The target was rubredoxin from Actinomycetota.

Target sequence: MKLKHICEVCGREDILTPKEAFDAGWDYPPEMGTFGIVSQRTCPNCPINKTVWWKIAVEHKSPSTLPDEDKAVIERILHEPESILVDE

Starting antibody Fv, with VH and VL each numbered sequentially: VH: EVQLQQSGPELVKPGASVKMSCKASGYIFTKYLIHWVKQKPGQGLEWIGYIVPADGETKYNEKFKGKATLTSDKSSSTAYMELSSLASEDSAVYYCARLILHLVFDYWGQGTLVTVSA VL: NIMMTQSPSSLAVSAGEKVTMSCKSSQSLLHELLGINHLAWYQQKPGQSPKLLIYWASNRYSGVPDRFTGSGSGTDFTLTISSVQAEDLAVYYCHQFYDGYTFGGGTKLEIK

Here is the predicted structure of the unmutated complex.
Amino acid sequence: MKLKHICEVCGREDILTPKEAFDAGWDYPPEMGTFGIVSQRTCPNCPINKTVWWKIAVEHKSPSTLPDEDKAVIERILHEPESILVDE
Amino acid sequence: EVQLQQSGPELVKPGASVKMSCKASGYIFTKYLIHWVKQKPGQGLEWIGYIVPADGETKYNEKFKGKATLTSDKSSSTAYMELSSLASEDSAVYYCARLILHLVFDYWGQGTLVTVSA
Amino acid sequence: NIMMTQSPSSLAVSAGEKVTMSCKSSQSLLHELLGINHLAWYQQKPGQSPKLLIYWASNRYSGVPDRFTGSGSGTDFTLTISSVQAEDLAVYYCHQFYDGYTFGGGTKLEIK
């Protein structure tokens, strides 16, 4: 099943199966809708320290104090898989 | 396969500097962080700092500020650590390690032995 | 800074025996929002670099044998080897990444 993979750092979008995304170097949960924000959604070119995951897990920031752009990323992640389904 | 290949052992005099390398292969170098860890002979592990190869950002253990300088070169997929003003307490094996999304070190270099001797 | 204390500093057991070692932190390593303990275990065999065994206190890293079990939460953590084998001769380090990066002093495991 192909999904719209959306980089939380740079906004890059690729329509890939989970396996294709893994092979291309994406960090995305292999199963749709798993892990919530516990895991990141990044393209091959974006480092893990710029993610909402890093800001929360490493920098100990509250989601409520994050910029609106980061809050939108959180909302998209929490509504997976519906938020990343490809319409036919 | 992911590999971190470190430069060979160094024998140096007190007061000198040394720069060691950590060449990464088998993954996209700019995607992950490289951390550096010190281990004195027969002793435990001590975190030095990290570098983000994507943009050169660094963070240091306060103990190593002024002692260690971390750099990287995207074109050669190589991270570097320079140790300055070497003293006997700097004699150790120095490891580089890759940080992954679980915030742990899944691959380590083989270590670079630094020996400071008069 | 978060202090990490491991015990015992060393132990010797026969092959096939169960081994338990302790790791204690001066502060809770539980990230309340994420529900994750920021603790890992590493194995360092003689003359080798460390290898990751356990992440988030209890998750075995890929390729780690089932005999290795991580447990605990908050400030008290345990690594258990259910049936020690000869190749398990190593020093075992716990590692916190809740605030900064601190390793415990290690527990040396010897096989009689």

All structures and effects on binding were predicted by a model, and none was measured in an assay.

## Design 1: VH A54S and VL L33I

In the starting design, VH A54 lay against target P47 and VL L33 against target P63. Together, the substitutions were predicted to strengthen binding, and this design became the parent. Both new side chains kept the same proline partners, so the contacts did not explain the gain.

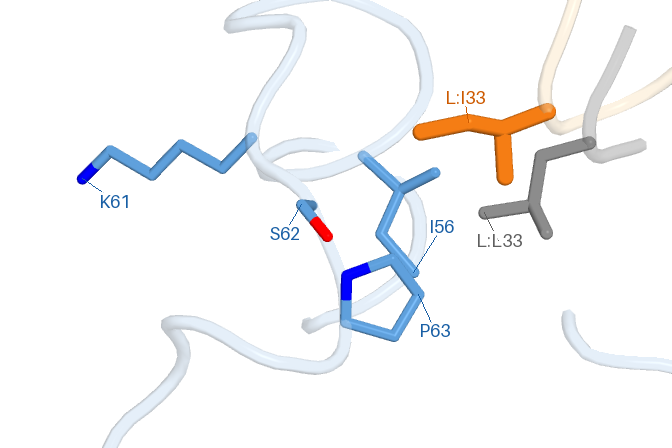
VL L33I, with the old side chain in gray, the new one in orange, and target I56, K61, S62 and P63 in blue. Dashes in these pictures mark polar contacts in a single prediction; a bond that most other predictions lack is treated as absent in the text.

## Design 2: VL L34W and VL Y98L

VL L34 in CDR-L1 touched target W53, I56 and A57, while VL Y98 in CDR-L3 rested against target H60 and bonded to it through its own backbone. Predicted affinity was lower than the parent's. The tryptophan reached only W53, whereas the new leucine preserved the interactions with H60. The bulky ring may have fitted the target helix less closely.

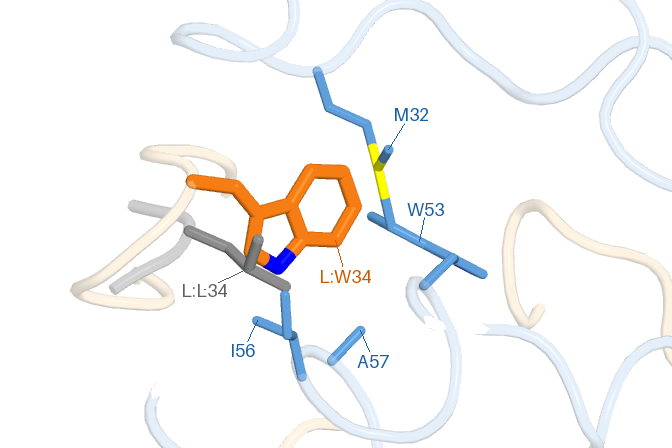
VL L34W beside target W53, I56 and A57.

## Design 3: VH K31H and VL W56M

VH K31 in CDR-H1 hydrogen-bonded to the backbone of target G25 and touched P44, and VL W56 in CDR-L2 met target W53. The pair was predicted to destabilize the complex severely. Histidine lost G25 but contacted target D27, T42 and P44 and bonded to the C43 and I48 backbones. Methionine merely grazed target I37. Losing lysine's charge, tryptophan's broad surface or both could account for the decline.

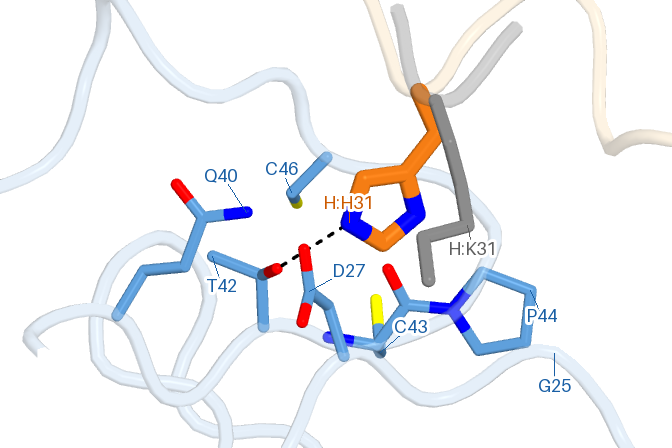
VH K31H among target G25, D27, T42, C43 and P44.

## Design 4: VH I28T and VH L101K

VH I28 brushed target A24, G25 and P44, and the backbone of VH L101 in CDR-H3 hydrogen-bonded to target W53. Predicted affinity was essentially unchanged, and the parent was retained. Threonine stayed loosely near P44, while lysine formed a salt bridge with target D27. The cost of removing water from the charges may have offset that bridge.

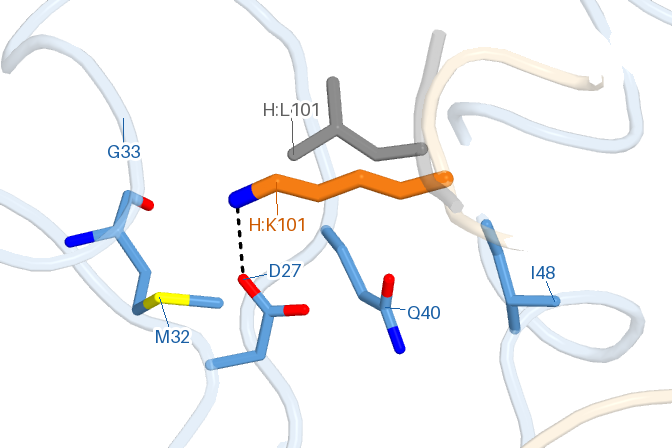
VH L101K near target D27, M32, Q40 and I48.

## Design 5: VH L101D and VL L34V

The parent's VH L101 made its backbone bond to target W53, and VL L34 covered target W53, I56 and A57. By the model, this design was about as likely to bind as the parent, which was kept. Aspartate touched target Q40 but sat near the like charge of D27, and valine retained only W53. VH K31 gained a backbone bond with target I48, possibly compensating. Neither charge at VH 101 had brought an evident advantage.

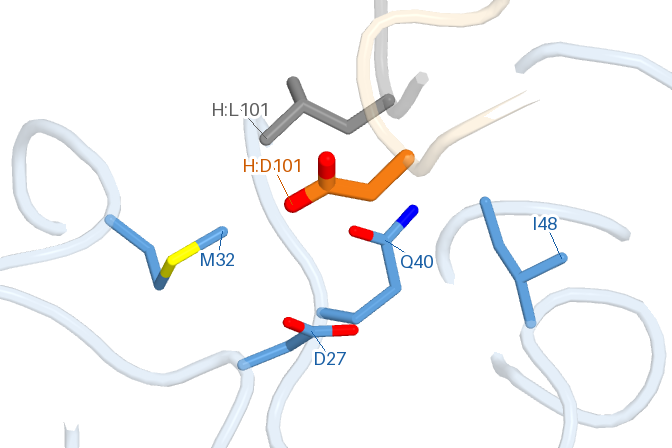
VH L101D near target D27, M32, Q40 and I48.

## Design 6: VH L101T and VL H38Y

VH L101 engaged target W53 through its backbone, and VL H38 in CDR-L1 rested on target A57. These substitutions were expected to enhance affinity, and both were carried forward into a new parent. Threonine contacted target S39 and Q40 and hydrogen-bonded to Q40, while tyrosine added a bond to the A57 backbone. VH K31 and VH Y32 also gained contact with target I48, although VL L34 lost W53. The hydroxyl groups plausibly suited these polar partners, but their contributions could not be separated.

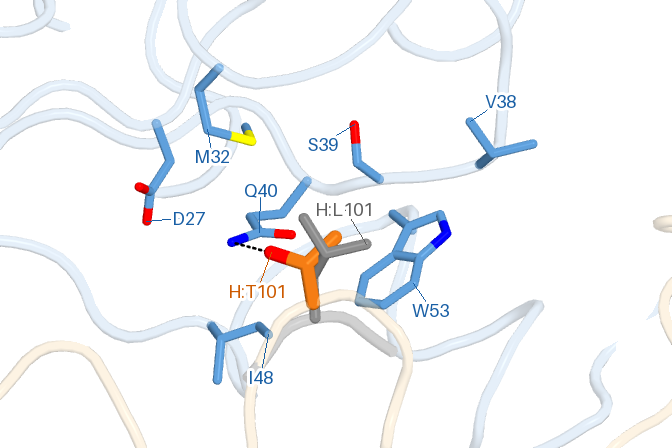
VH L101T with target S39, Q40, I48 and W53.

## Design 7: VH L99F and VL Y98K

VH L99 in CDR-H3 lay against target W54, and VL Y98 held target H60 by packing and a backbone hydrogen bond. The changes were predicted to weaken binding. Phenylalanine still met W54, but lysine kept only the backbone bond, and VL H31 lost its packing against target I56 and A57. A looser VL interface was one possible cause.

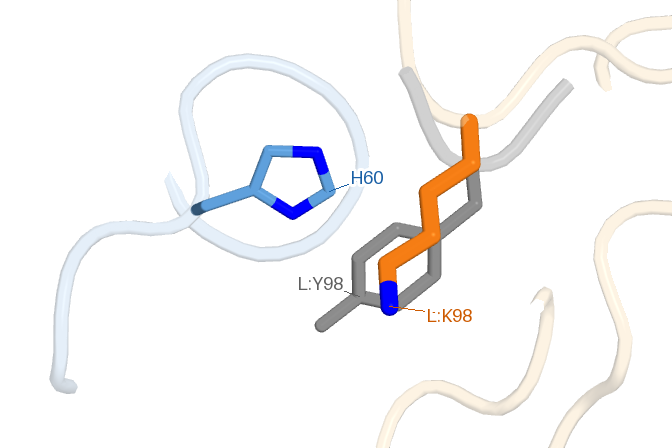
VL Y98K beside target H60.

## Design 8: VH K31T and VL Y38F

In this parent, VH K31 formed a salt bridge with target D27, touched P44, and hydrogen-bonded to T42 and the backbones of G25, C43 and I48. VL Y38 touched target A57 and bonded to its backbone. The model rated the design less likely to bind. Threonine made only marginal contact with I48, and phenylalanine met A57 without the bond. Both substitutions removed polar interactions, so either could have contributed.

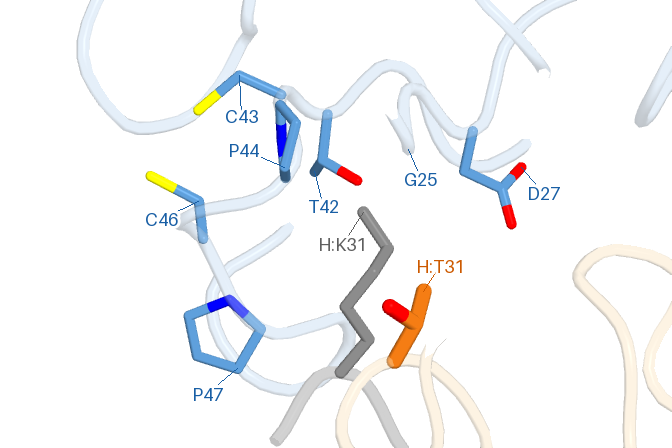
VH K31T among target G25, D27, T42, C43 and P44.

## Design 9: VH L103V and VL L34Q

VH L103 in CDR-H3 contacted target W53 and V58, while VL L34 lay across target I37, I56 and A57. Predicted affinity fell below that of the parent. Valine no longer reached V58, and glutamine exchanged leucine's contacts for a hydrogen bond to the backbone of target V38. VL H31 also lost its bond to I56. The new polar contact probably did not repay the reduced coverage of this hydrophobic patch.

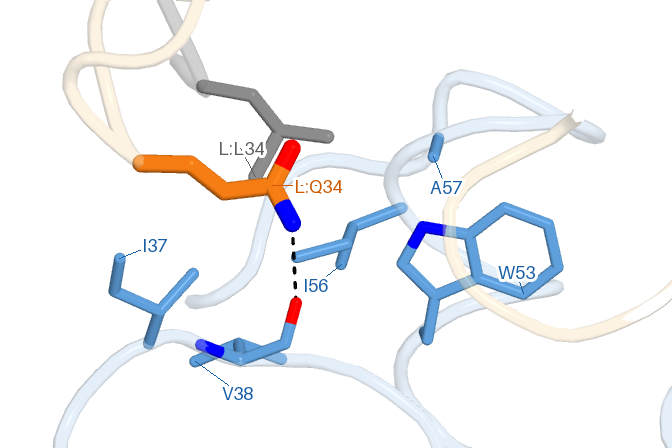
VL L34Q with target I37, V38, I56 and A57.

## Design 10: VH L103I and VL H31E

VH L103 spanned target W53 and V58, and VL H31 in CDR-L1 touched target I56 and A57 while bonding to the I56 backbone. This combination was expected to reduce affinity sharply. Isoleucine kept only W53, glutamate scarcely reached I56, and VL Y38 lost its bond to A57. Unlike histidine, charged glutamate cannot donate a hydrogen bond to a backbone carbonyl, which may have compounded the loss of V58.

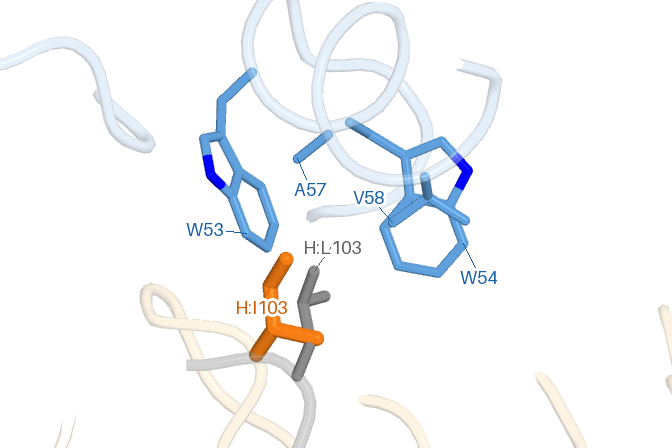
VH L103I against target W53, W54, A57 and V58.

## Design 11: VH T30Y and VL I33Y

VH T30 in CDR-H1 made glancing contact with target P47, and VL I33 sat against target P63. The tyrosines were predicted to destabilize the complex. VH Y30 hydrogen-bonded to target N45, and VL Y33 reached target I37 and I56 as well as P63. However, VL H31 lost its packing against target I56 and A57, and VL W56 lost target V38. The added bulk may have displaced more useful neighbors.

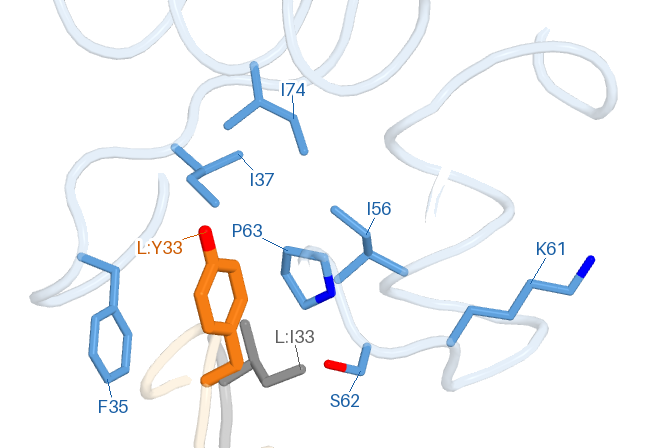
VL I33Y near target I37, I56 and P63.

## Design 12: VH T101L and VL I36L

VH T101 touched target S39 and hydrogen-bonded to Q40, while VL I36 in CDR-L1 met target V38. Predicted affinity was much lower. The restored VH leucine contacted target W53 in place of the polar loop, and VL L36 had no stable partner. VH L103 lost W53, and VL W56 lost V38. The result suggested that target V38 to Q40 mattered, without isolating either substitution.

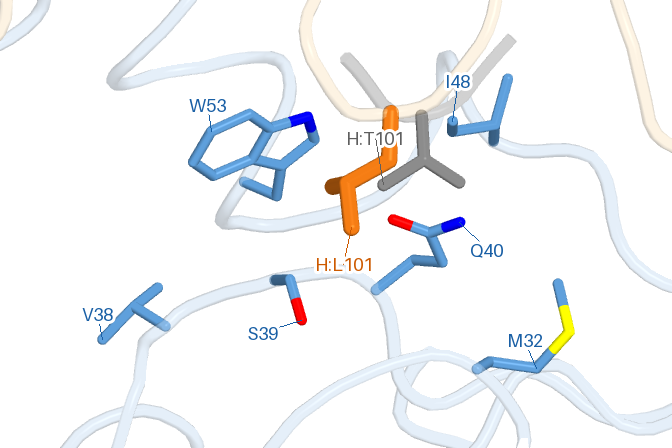
VH T101L with target V38, S39, Q40 and W53.

## Design 13: VH L103W and VL Y38N

VH L103 rested on target W53 and V58, and VL Y38 both touched and hydrogen-bonded to target A57. By the model, the resulting design was far less likely to bind. Tryptophan contacted only W53, asparagine made no lasting contact, and VH K31 lost its salt bridge with target D27. Enlarging one side chain while shortening the other may have shifted the Fv on the helix.

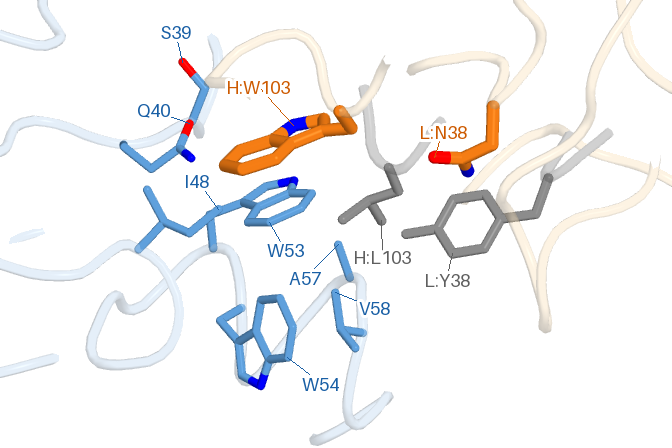
VH L103W and VL Y38N around target W53, W54, A57 and V58.

## Design 14: VH K31H and VL L34V

VH K31 held its polar network around target G25, D27, T42 and C43, and VL L34 contacted target I37, I56 and A57. The pair was predicted to weaken binding. Histidine bonded to target T42, C46 and I48 but formed no salt bridge, while valine touched target V38 and A57. Because VL L34V had appeared tolerated in design 5, losing the lysine was the likelier cause, although the parents differed.

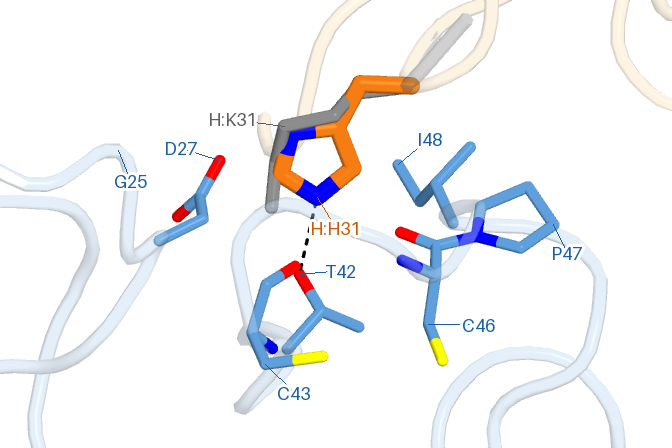
VH K31H among target D27, T42, C46 and I48.

## Design 15: VH I28F and VH V52Y

VH I28 lay against target P44, and VH V52 in CDR-H2 against target N49. The aromatic substitutions were expected to reduce affinity greatly. Both kept their partners and tyrosine also reached target W54, while VH K31 lost its bond to target G25. Crowding was possible, but the contacts did not explain so large a decline.

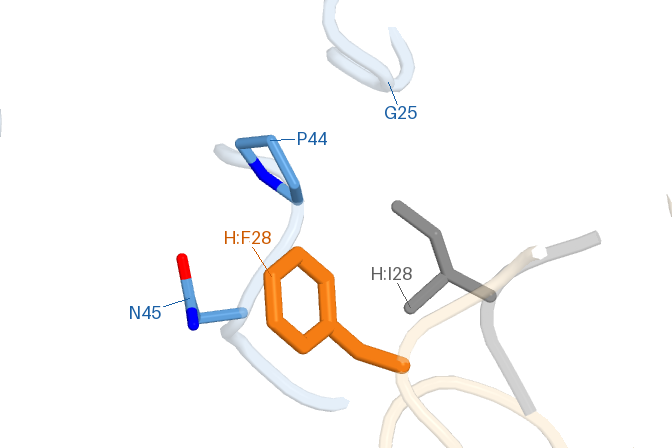
VH I28F beside target G25, P44 and N45.

## Design 16: VH L33F and VL H31G

VH L33 in CDR-H1 touched target W54, and VL H31 contacted target I56 and A57, bonding to the I56 backbone. The changes were predicted to destabilize the complex. Phenylalanine extended to target I48 and N49, but glycine had no persistent contact, and VH V52 lost N49. Removing the histidine side chain may have outweighed any benefit from the ring.

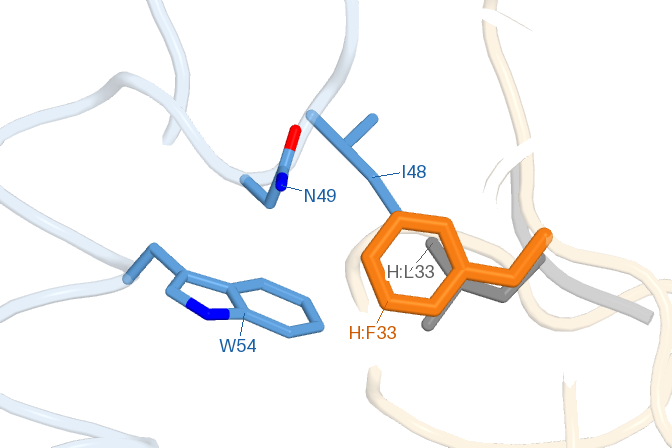
VH L33F with target I48, N49 and W54.

## Best design and predicted preferences

Design 6 was the best overall, carrying VH A54S, VH L101T, VL L33I and VL H38Y. Its predicted affinity was much higher than that of the starting design, and its interface was modelled with confidence.

Final sequence: VH: EVQLQQSGPELVKPGASVKMSCKASGYIFTKYLIHWVKQKPGQGLEWIGYIVPSDGETKYNEKFKGKATLTSDKSSSTAYMELSSLASEDSAVYYCARLITHLVFDYWGQGTLVTVSA VL: NIMMTQSPSSLAVSAGEKVTMSCKSSQSLLHEILGINYLAWYQQKPGQSPKLLIYWASNRYSGVPDRFTGSGSGTDFTLTISSVQAEDLAVYYCHQFYDGYTFGGGTKLEIK

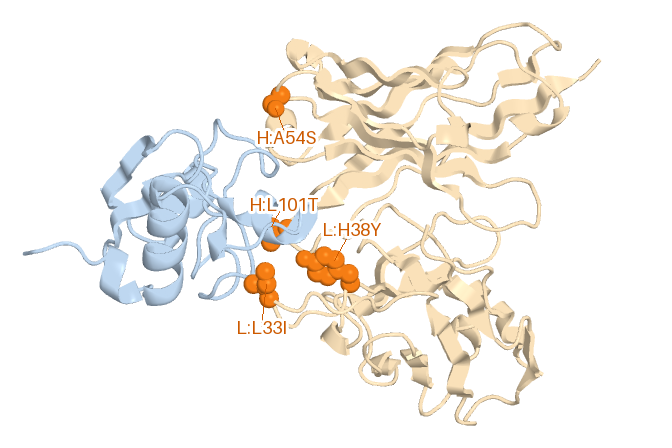
The final complex, with the target in pale blue, the binder in pale orange and the side chains that differ from the start as orange spheres.

Because substitutions came in pairs, preferences at single positions remained inferences. At the target's polar loops, the predictions favored lysine at VH 31, to pair with target D27 and nearby backbone groups, and a small hydroxyl-bearing threonine at VH 101 for target Q40. The salt bridge from VH D55 to target K50 persisted but was never tested.

Around the helix from target W53 to V58, they favored medium aliphatic side chains: leucine at VH 33, VH 99, VH 103 and VL 34, with isoleucine at VL 33 and VL 36 for target P63 and V38. They also favored ring-bearing hydrogen-bond donors, VL H31 and VL Y38, for the backbone of target I56 and A57, and the aromatic VL W56 and VL Y98 beside target V38 and H60.

The predictions disfavored designs that removed those donors, replaced VH K31, lost the contact between VH 103 and target V58, or put large aromatic rings at the aliphatic positions, even when the rings touched more of the target.